Mutating a minibinder against a Fur family regulator

The target was a Fur family transcriptional regulator from Chloroflexota, possibly a single domain of it.

Target sequence: MPASDDAARLRKQGYRLTPQRLIVLDVVKRGEGHLTADEVHAAVVPQHPYINIATIYRTLQWLQDVGLVAPLAIGTGPLRYEYVWGETHHHLVCQDCGYEQEIGDDILLALKEQLQSRYAFSAQLHHLAIPGRCSACQQNTDSKDARPAQEHDV

Starting binder: PVEHSFSYRQEGDYIRFRIRAVEGEKSVEVYLLEPVDLSDAEEIGREHAEDLAEDFEEYLKRQ

A model of the two together, with the target as the first chain:
């Protein structure tokens, strides 16, 4: 199932895929990690110097609105963007080392049900970055906390 | 004034567009590969060329 079929699907829904939208999407798709808007711009400029940073921001927002990219907040740094394959997934992100693990949507469905039942709130959980500490960082004796790790089930 | 042009060819299930915008000695050229029907390629290529020309014109004004 090729990821490039997203363009055809969006055109059938009536969206206009301008060259700048296609160029930025390609850069995000080719990125192996998550790119900031500045990194996307730096990747675009060598071939397309006419595209400025303001255009990058607006284009990333548009791609997010149509569901092709998703923002990810890692620590206090700028937002990073990743290409979304059309499958809903979420991330556990280690705040110490940046290790990232994808998790399925099923655990968040349970959360969504509890939010509805306990708070009468219909949550829309599309793409989350859940901060924490990975097992390697929890085991690191150089931790400034220097306390025994709490026992938690995943 | 910015002139623009395009061409396209089918590459398997994809259409490859070549989009160009020119003003004087300055030009930009973009290649796009899209999974669109050949029957739509003329309209899509025209829209691409128009969009590129507008972007290029704005860029030249900022230079």
């Amino acid at each position: 199932m090729p990821a490039s079929d997203d363009a055809a699907r969006l055109r059938k829904q009536g969206y206009r895929l301008t060259p700048q939208r296609l160029i930025v999407l390609d850069v995000v798709k080719r990125g192996e990690g998550h790119l900031t808007a500045d990194e996307v711009h730096a990747a675009v400029v060598p071939q397309h110097p006419y595209i400025n940073i303001a255009t990058i921001y607006r284009t990333l927002q548009w791609l997010q609105d149509v569901g092709l990219v998703a923002p990810l907040a890692i620590g206090t740094g700028p937002l990073r963007y990743e290409y979304v394959w059309g499958e809903t997934h979420h991330h556990l992100v280690c705040q110490d080392c940046g290790y990232e693990q994808e998790i399925g949507d099923d655990i968040l469905l349970a959360l969504k049900e509890q939010l509805q039942s306990r708070y009468a709130f219909s949550a829309q959980l599309h793409h989350l970055a859940i901060p924490g500490r990975c097992s390697a960082c929890q085991q690191n004796t150089d931790s400034k906390d220097a306390r025994p790790a709490q026992e938690h089930d995943v | 004034p910015v002139e623009h042009s395009f061409s396209y060819r089918q590459e398997g299930d994809y259409i490859r567009f070549r989009i160009r915008a020119v003003e004087g000695e300055k030009s930009v050229e973009v290649y796009l590969l899209e999974p669109v029907d050949l029957s739509d390629a003329e309209e899509i290529g025209r829209e691409h060329a128009e969009d590129l020309a507008e972007d290029f014109e704005e860029y030249l004004k900022r230079q």

All structures and binding effects here were predicted by computer, and none was measured.

The first mutant was p.Tyr14His/p.Glu47Asp. Binder Tyr14 grazed target Ser4, and Glu47 lay against target Arg16. Predicted affinity was essentially unchanged, so the starting design was kept. His14 made no lasting contact, while Asp47 stayed against Arg16 with a backbone hydrogen bond. Binder His48 also gained a hydrogen bond to the target's Leu17 backbone, without net benefit.

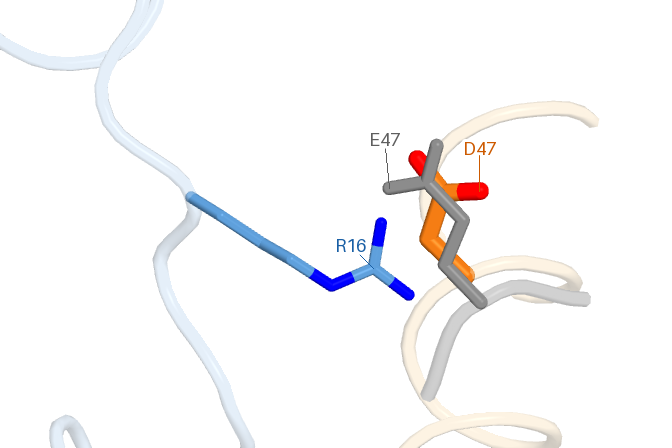
The p.Glu47Asp mutation beside Arg16, with the old side chain gray, the new one orange and target residues blue. Only one of the repeated predictions is pictured each time, with dashes for its possible hydrogen bonds; only those that persist from model to model count as bonds in the text.

In p.His48Val/p.Arg62Asn, both mutations fell in the binder's helix, where His48 rested on target Pro19 and Arg62 brushed target Tyr50 and Asn52. The pair was predicted to impair binding severely. No reliable placement emerged, though a short, branched valine may cover the proline less well than a ring.

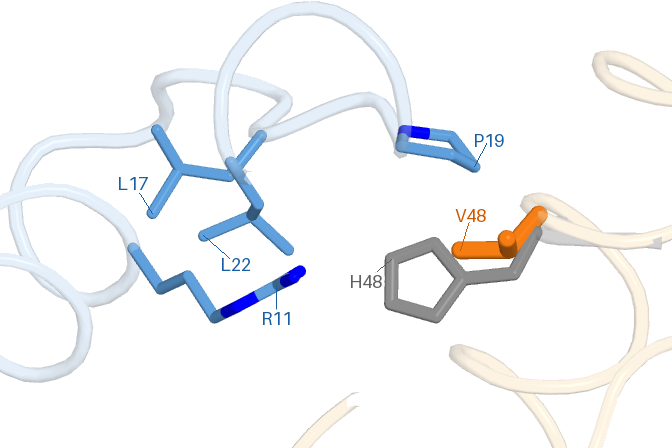
The p.His48Val mutation, overlaid on the earlier pose, near target Arg11, Leu17, Pro19 and Leu22.

Next came p.Glu34Arg/p.Ile44Leu. Glu34, on the binder's third strand, formed a salt bridge with target Arg11 and touched Leu22, while helical Ile44 leaned on the same arginine. Predicted affinity fell sharply, and the pose became uncertain. Reversing the charge probably replaced attraction to Arg11 with repulsion.

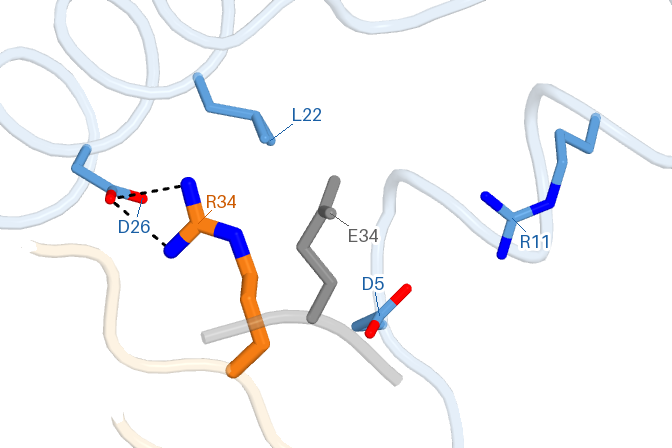
The p.Glu34Arg mutation with target Asp5, Arg11, Leu22 and Asp26.

The mutant p.Glu34Pro/p.Asp55Asn changed that glutamate together with Asp55, a helix residue lying against target Tyr50. It was predicted to destabilize the complex greatly, and no dependable geometry remained. Proline cannot form the salt bridge and lacks the backbone NH used in strand pairing, either of which could have mattered.

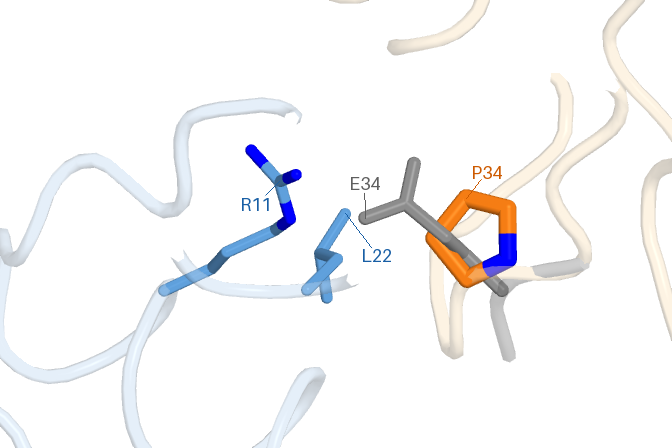
The p.Glu34Pro mutation, overlaid on the earlier pose, beside target Arg11 and Leu22.

With p.Pro35Phe/p.Asp55His, aromatic rings replaced a loop proline touching target Ser4 and the aspartate on target Tyr50. This mutant was predicted to bind much worse. Its placement was too uncertain to show whether either ring crowded the target.

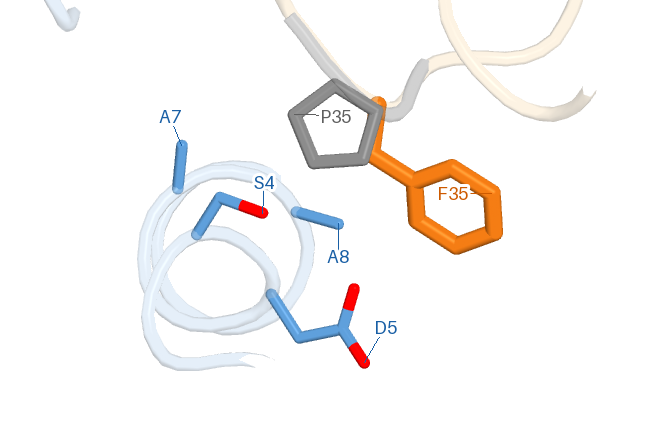
The p.Pro35Phe mutation, overlaid on the earlier pose, near target Ser4, Asp5, Ala7 and Ala8.

The pair p.Pro35Glu/p.His48Tyr altered the binder's contacts with target Ser4 and Pro19, respectively. Predicted affinity fell, and the new contacts could not be trusted. Tyrosine may have been too long for the histidine's place, or the added charge unwelcome in the loop.

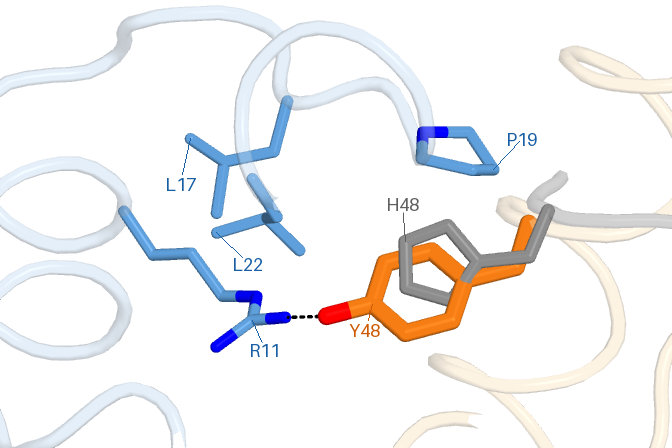
The p.His48Tyr mutation among target Arg11, Leu17, Pro19 and Leu22.

In p.Leu52Met/p.Tyr59Met, methionines replaced two helix residues that both pressed on target Tyr50. The change was predicted to impair binding heavily, leaving no well-defined pose. Flexible methionines may cradle that ring less firmly than a leucine and a tyrosine.

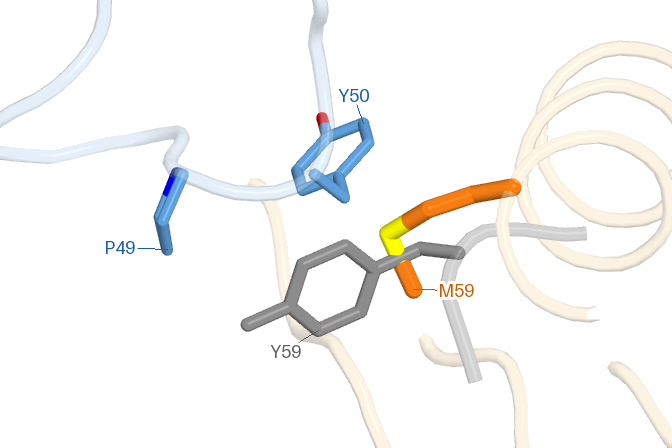
The p.Tyr59Met mutation beside target Pro49 and Tyr50.

The mutant p.Leu32Glu/p.Glu34Lys acted on the third strand, where Leu32 covered target Pro19 and Leu22 and Glu34 paired with target Arg11. Predicted affinity dropped steeply, and the binder could not be placed reliably. An acid facing a nonpolar patch and a lysine facing an arginine were both plausible causes.

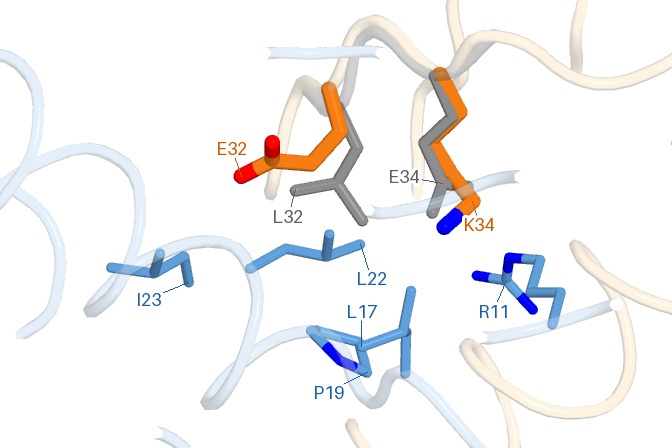
The p.Leu32Glu/p.Glu34Lys mutations, overlaid on the earlier pose, with target Arg11, Pro19 and Leu22.

Branched side chains entered in p.Glu34Ile/p.Leu52Val, replacing the partner of target Arg11 and a contact with target Tyr50. The mutant was predicted to bind worse, with an unsettled pose. Isoleucine offered no charge for the arginine, and valine may have fallen short of the tyrosine.

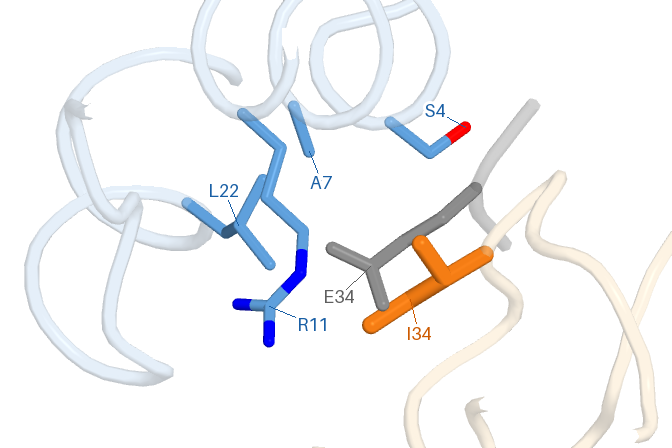
The p.Glu34Ile mutation with target Ser4, Ala7, Arg11 and Leu22.

In p.Val30Ala/p.Pro35Leu, strand residue Val30 had rested against the target's His48, and Pro35 against its Ser4. Predicted affinity rose sharply, and this became the best design so far. Ala30 only skimmed target Ile23, His48 and Tyr50, Leu35 kept the Ser4 contact, and binder Ile19 now met target Pro19. Less bulk at position 30 may have let the sheet settle closer, though the two mutations were not separated.

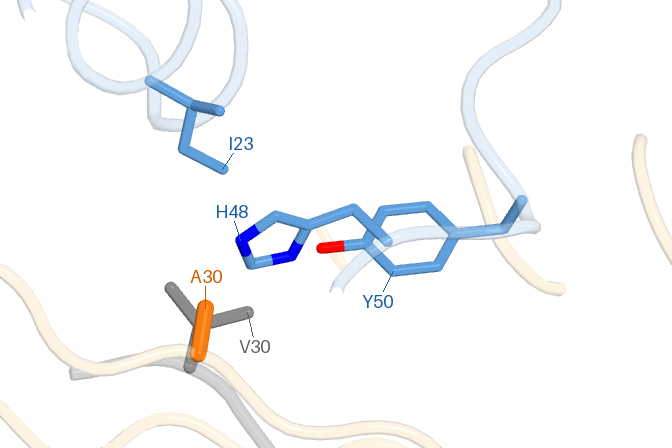
The p.Val30Ala mutation near target Ile23, His48 and Tyr50.

On that background, p.Asp51Gly/p.Leu52Ile changed adjacent helix residues. Asp51 formed a salt bridge with target Arg16 and touched Thr18 and Pro19, while Leu52 met target Tyr50. The pair was predicted to destabilize the complex severely. No credible pose was found, but glycine removes the charged side chain and tends to weaken helices, a likely cost.

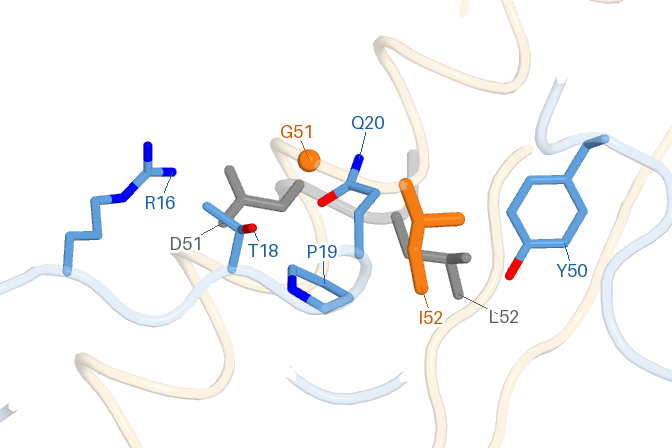
The p.Asp51Gly/p.Leu52Ile mutations with target Arg16, Thr18, Pro19 and Tyr50.

The mutant p.Glu25Asp/p.Asp55Leu combined a loop position lacking steady target contact with the aspartate on target Tyr50. It was predicted to improve binding and became the best design so far. Asp25 remained uninvolved, whereas Leu55 lay against target Gln20, Tyr50 and Ile51. A nonpolar side chain probably suited this largely hydrophobic patch better than an acid.

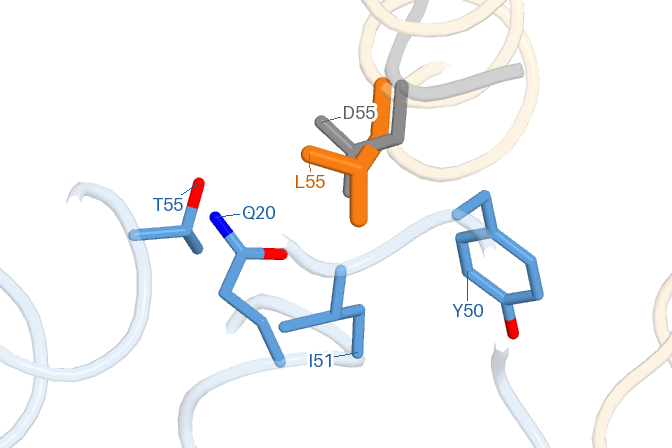
The p.Asp55Leu mutation among target Gln20, Tyr50, Ile51 and Thr55.

Then p.Ile19Phe/p.Ile44Asn replaced two isoleucines, one on the second strand touching target Pro19 and one on the helix touching target Arg11. Predicted affinity fell a long way, and the arrangement was uncertain. Phenylalanine may have overfilled its space, or polar asparagine may have covered the arginine's hydrocarbon stem poorly.

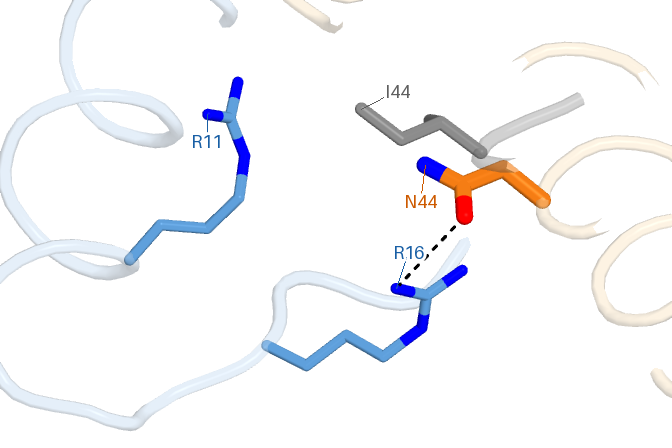
The p.Ile44Asn mutation beside target Arg11 and Arg16.

In p.Glu29Gln/p.Glu34Met, the third strand lost two acids. Glu29 had grazed target Gln47, His48 and Tyr50, and Glu34 had held target Arg11. This mutant was predicted to bind far worse and had no trustworthy pose. Methionine has roughly glutamate's reach without its charge, which again pointed to the salt bridge.

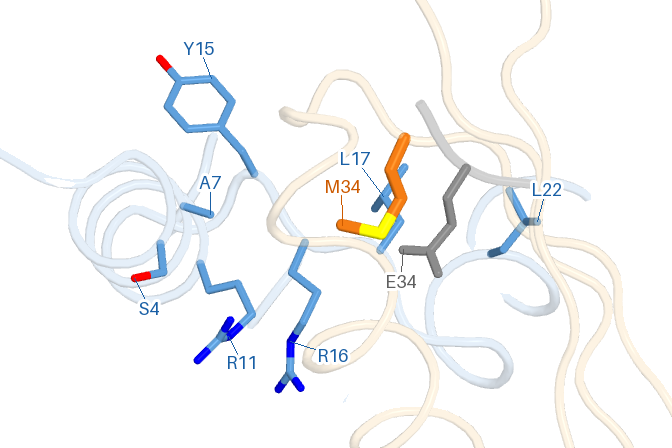
The p.Glu34Met mutation with target Arg11, Leu17 and Leu22.

The pair p.Leu32Ala/p.Ile44Ala trimmed the leucine on target Pro19 and Leu22 and the isoleucine on target Arg11. It was predicted to impair binding greatly. The binder shifted, leaving Ala32 on target Thr18 and Pro19 and Ala44 without a steady partner. Binder Leu33 gained a backbone hydrogen bond with target Leu17 and touched both it and Leu22, but Glu34 lost Arg11 and Leu22, and Leu35 left Ser4. The larger side chains had apparently kept the binder in register.

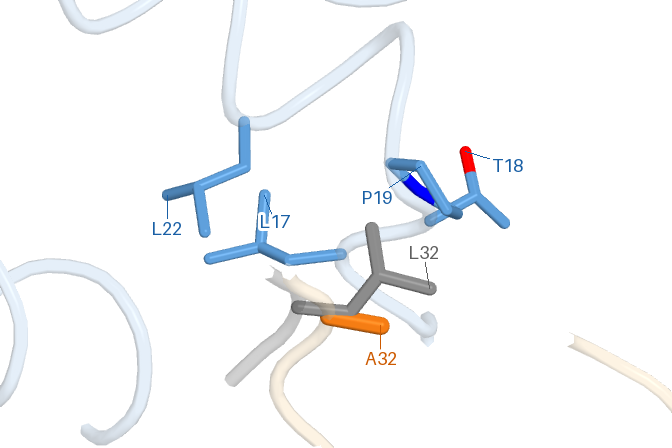
The p.Leu32Ala mutation, with the old binder overlaid on the new pose, near target Leu17, Thr18, Pro19 and Leu22.

Before p.Tyr14Trp/p.Glu34Asp, Tyr14 lay on target Ser4, and Glu34 reached target Arg11 and Leu22. With these mutations, predicted affinity dropped sharply. Trp14 touched target Pro2 as well as Ser4. Asp34 kept the salt bridge but lost Leu22, and binder His48 lost a hydrogen bond to Arg11. Length may therefore matter alongside charge at position 34, although the tryptophan could share the blame.

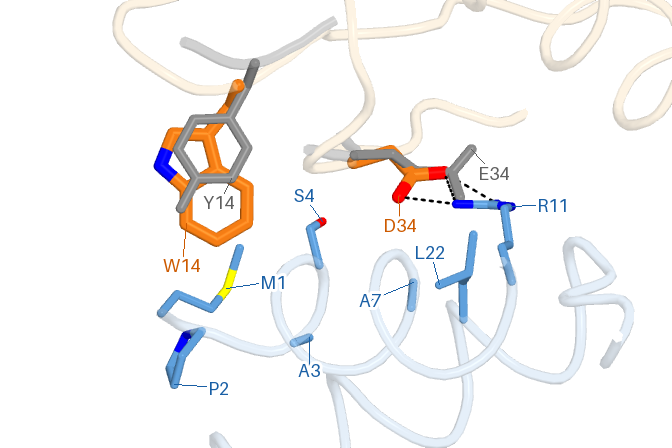
The p.Tyr14Trp/p.Glu34Asp mutations with target Pro2, Ser4, Arg11 and Leu22.

The mutant p.Arg9Glu/p.Val36Ile changed a first-strand residue with no lasting target contact and a loop residue that brushed target Arg11. It was predicted to stabilize the complex and became the best design so far. Glu9 made no steady contact either, and Ile36 still only brushed Arg11, so the contacts did not explain the gain.

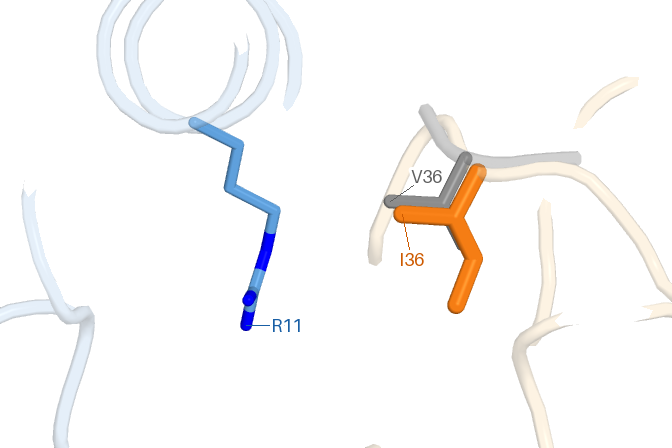
The p.Val36Ile mutation beside target Arg11.

In p.His48Trp/p.Leu55Glu, binder His48 had covered target Pro19, and Leu55 had met target Gln20 and Tyr50. The mutant was predicted to bind worse and was set aside. Trp48 touched target Ala7, Pro19 and Leu22 and hydrogen-bonded to the Leu17 backbone. Glu55 kept Tyr50 and hydrogen-bonded to target Thr55. Binder Tyr14 and Leu33 reached target Ala3, and Leu33 made a backbone hydrogen bond with Ser4. However, Glu34 lost its salt bridge to target Arg11, which, with an acid back beside Tyr50, may have outweighed these additions.

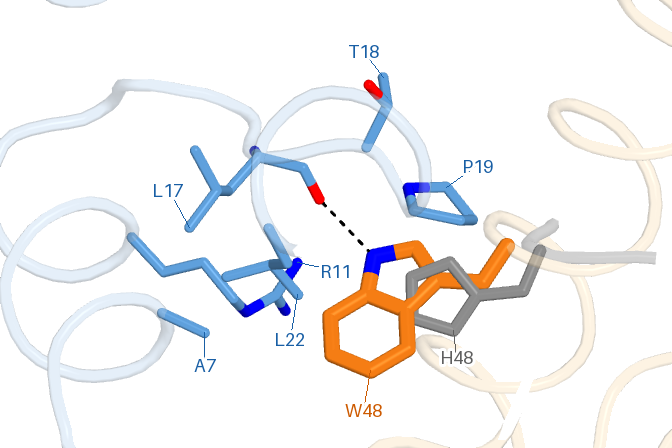
The p.His48Trp mutation among target Ala7, Arg11, Leu17, Pro19 and Leu22.

The best design overall carried p.Arg9Glu/p.Glu25Asp/p.Val30Ala/p.Pro35Leu/p.Val36Ile/p.Asp55Leu. It was predicted to bind far better than the starting binder, with a confidently modelled interface.

Final binder: PVEHSFSYEQEGDYIRFRIRAVEGDKSVEAYLLELIDLSDAEEIGREHAEDLAELFEEYLKRQ

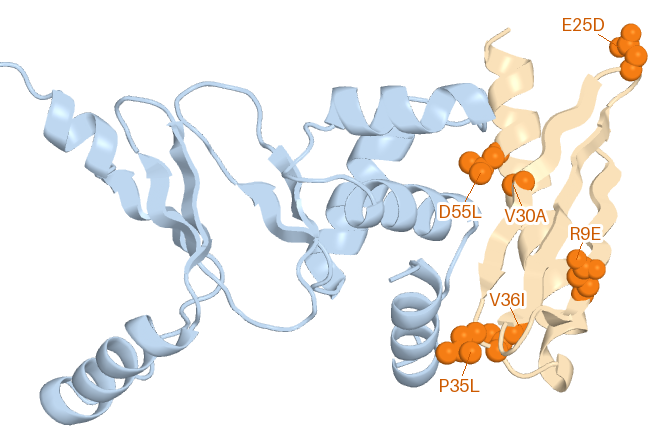
The final complex, with the target pale blue, the binder pale orange and side chains that differ from the start as orange spheres.

Because mutations came in pairs, preferences at single positions remained inferences. The predictions favored an acid for each of two target arginines: binder Glu34 for Arg11, long enough to reach Leu22 too, and binder Asp51 for Arg16. Every mutant that replaced either acid lowered predicted affinity.

They also favored close-fitting, mostly nonpolar cover. Binder Ile19, Leu32 and His48 covered target Pro19, and Ile44 lay along target Arg11. Binder Val28, Leu52, Leu55 and Tyr59 surrounded target Tyr50, with leucine preferred to the charged or polar residues tried at position 55. A small alanine suited position 30. At the edge, binder Leu35 ended up against target Ala8, while Tyr14 touched target Ser4 and hydrogen-bonded to Asp5.

The predictions argued against positive charge facing target Arg11, acids on the nonpolar patches, shrinking binder Leu32 and Ile44 together, and bulkier rings that added contacts while an existing salt bridge or hydrogen bond was lost.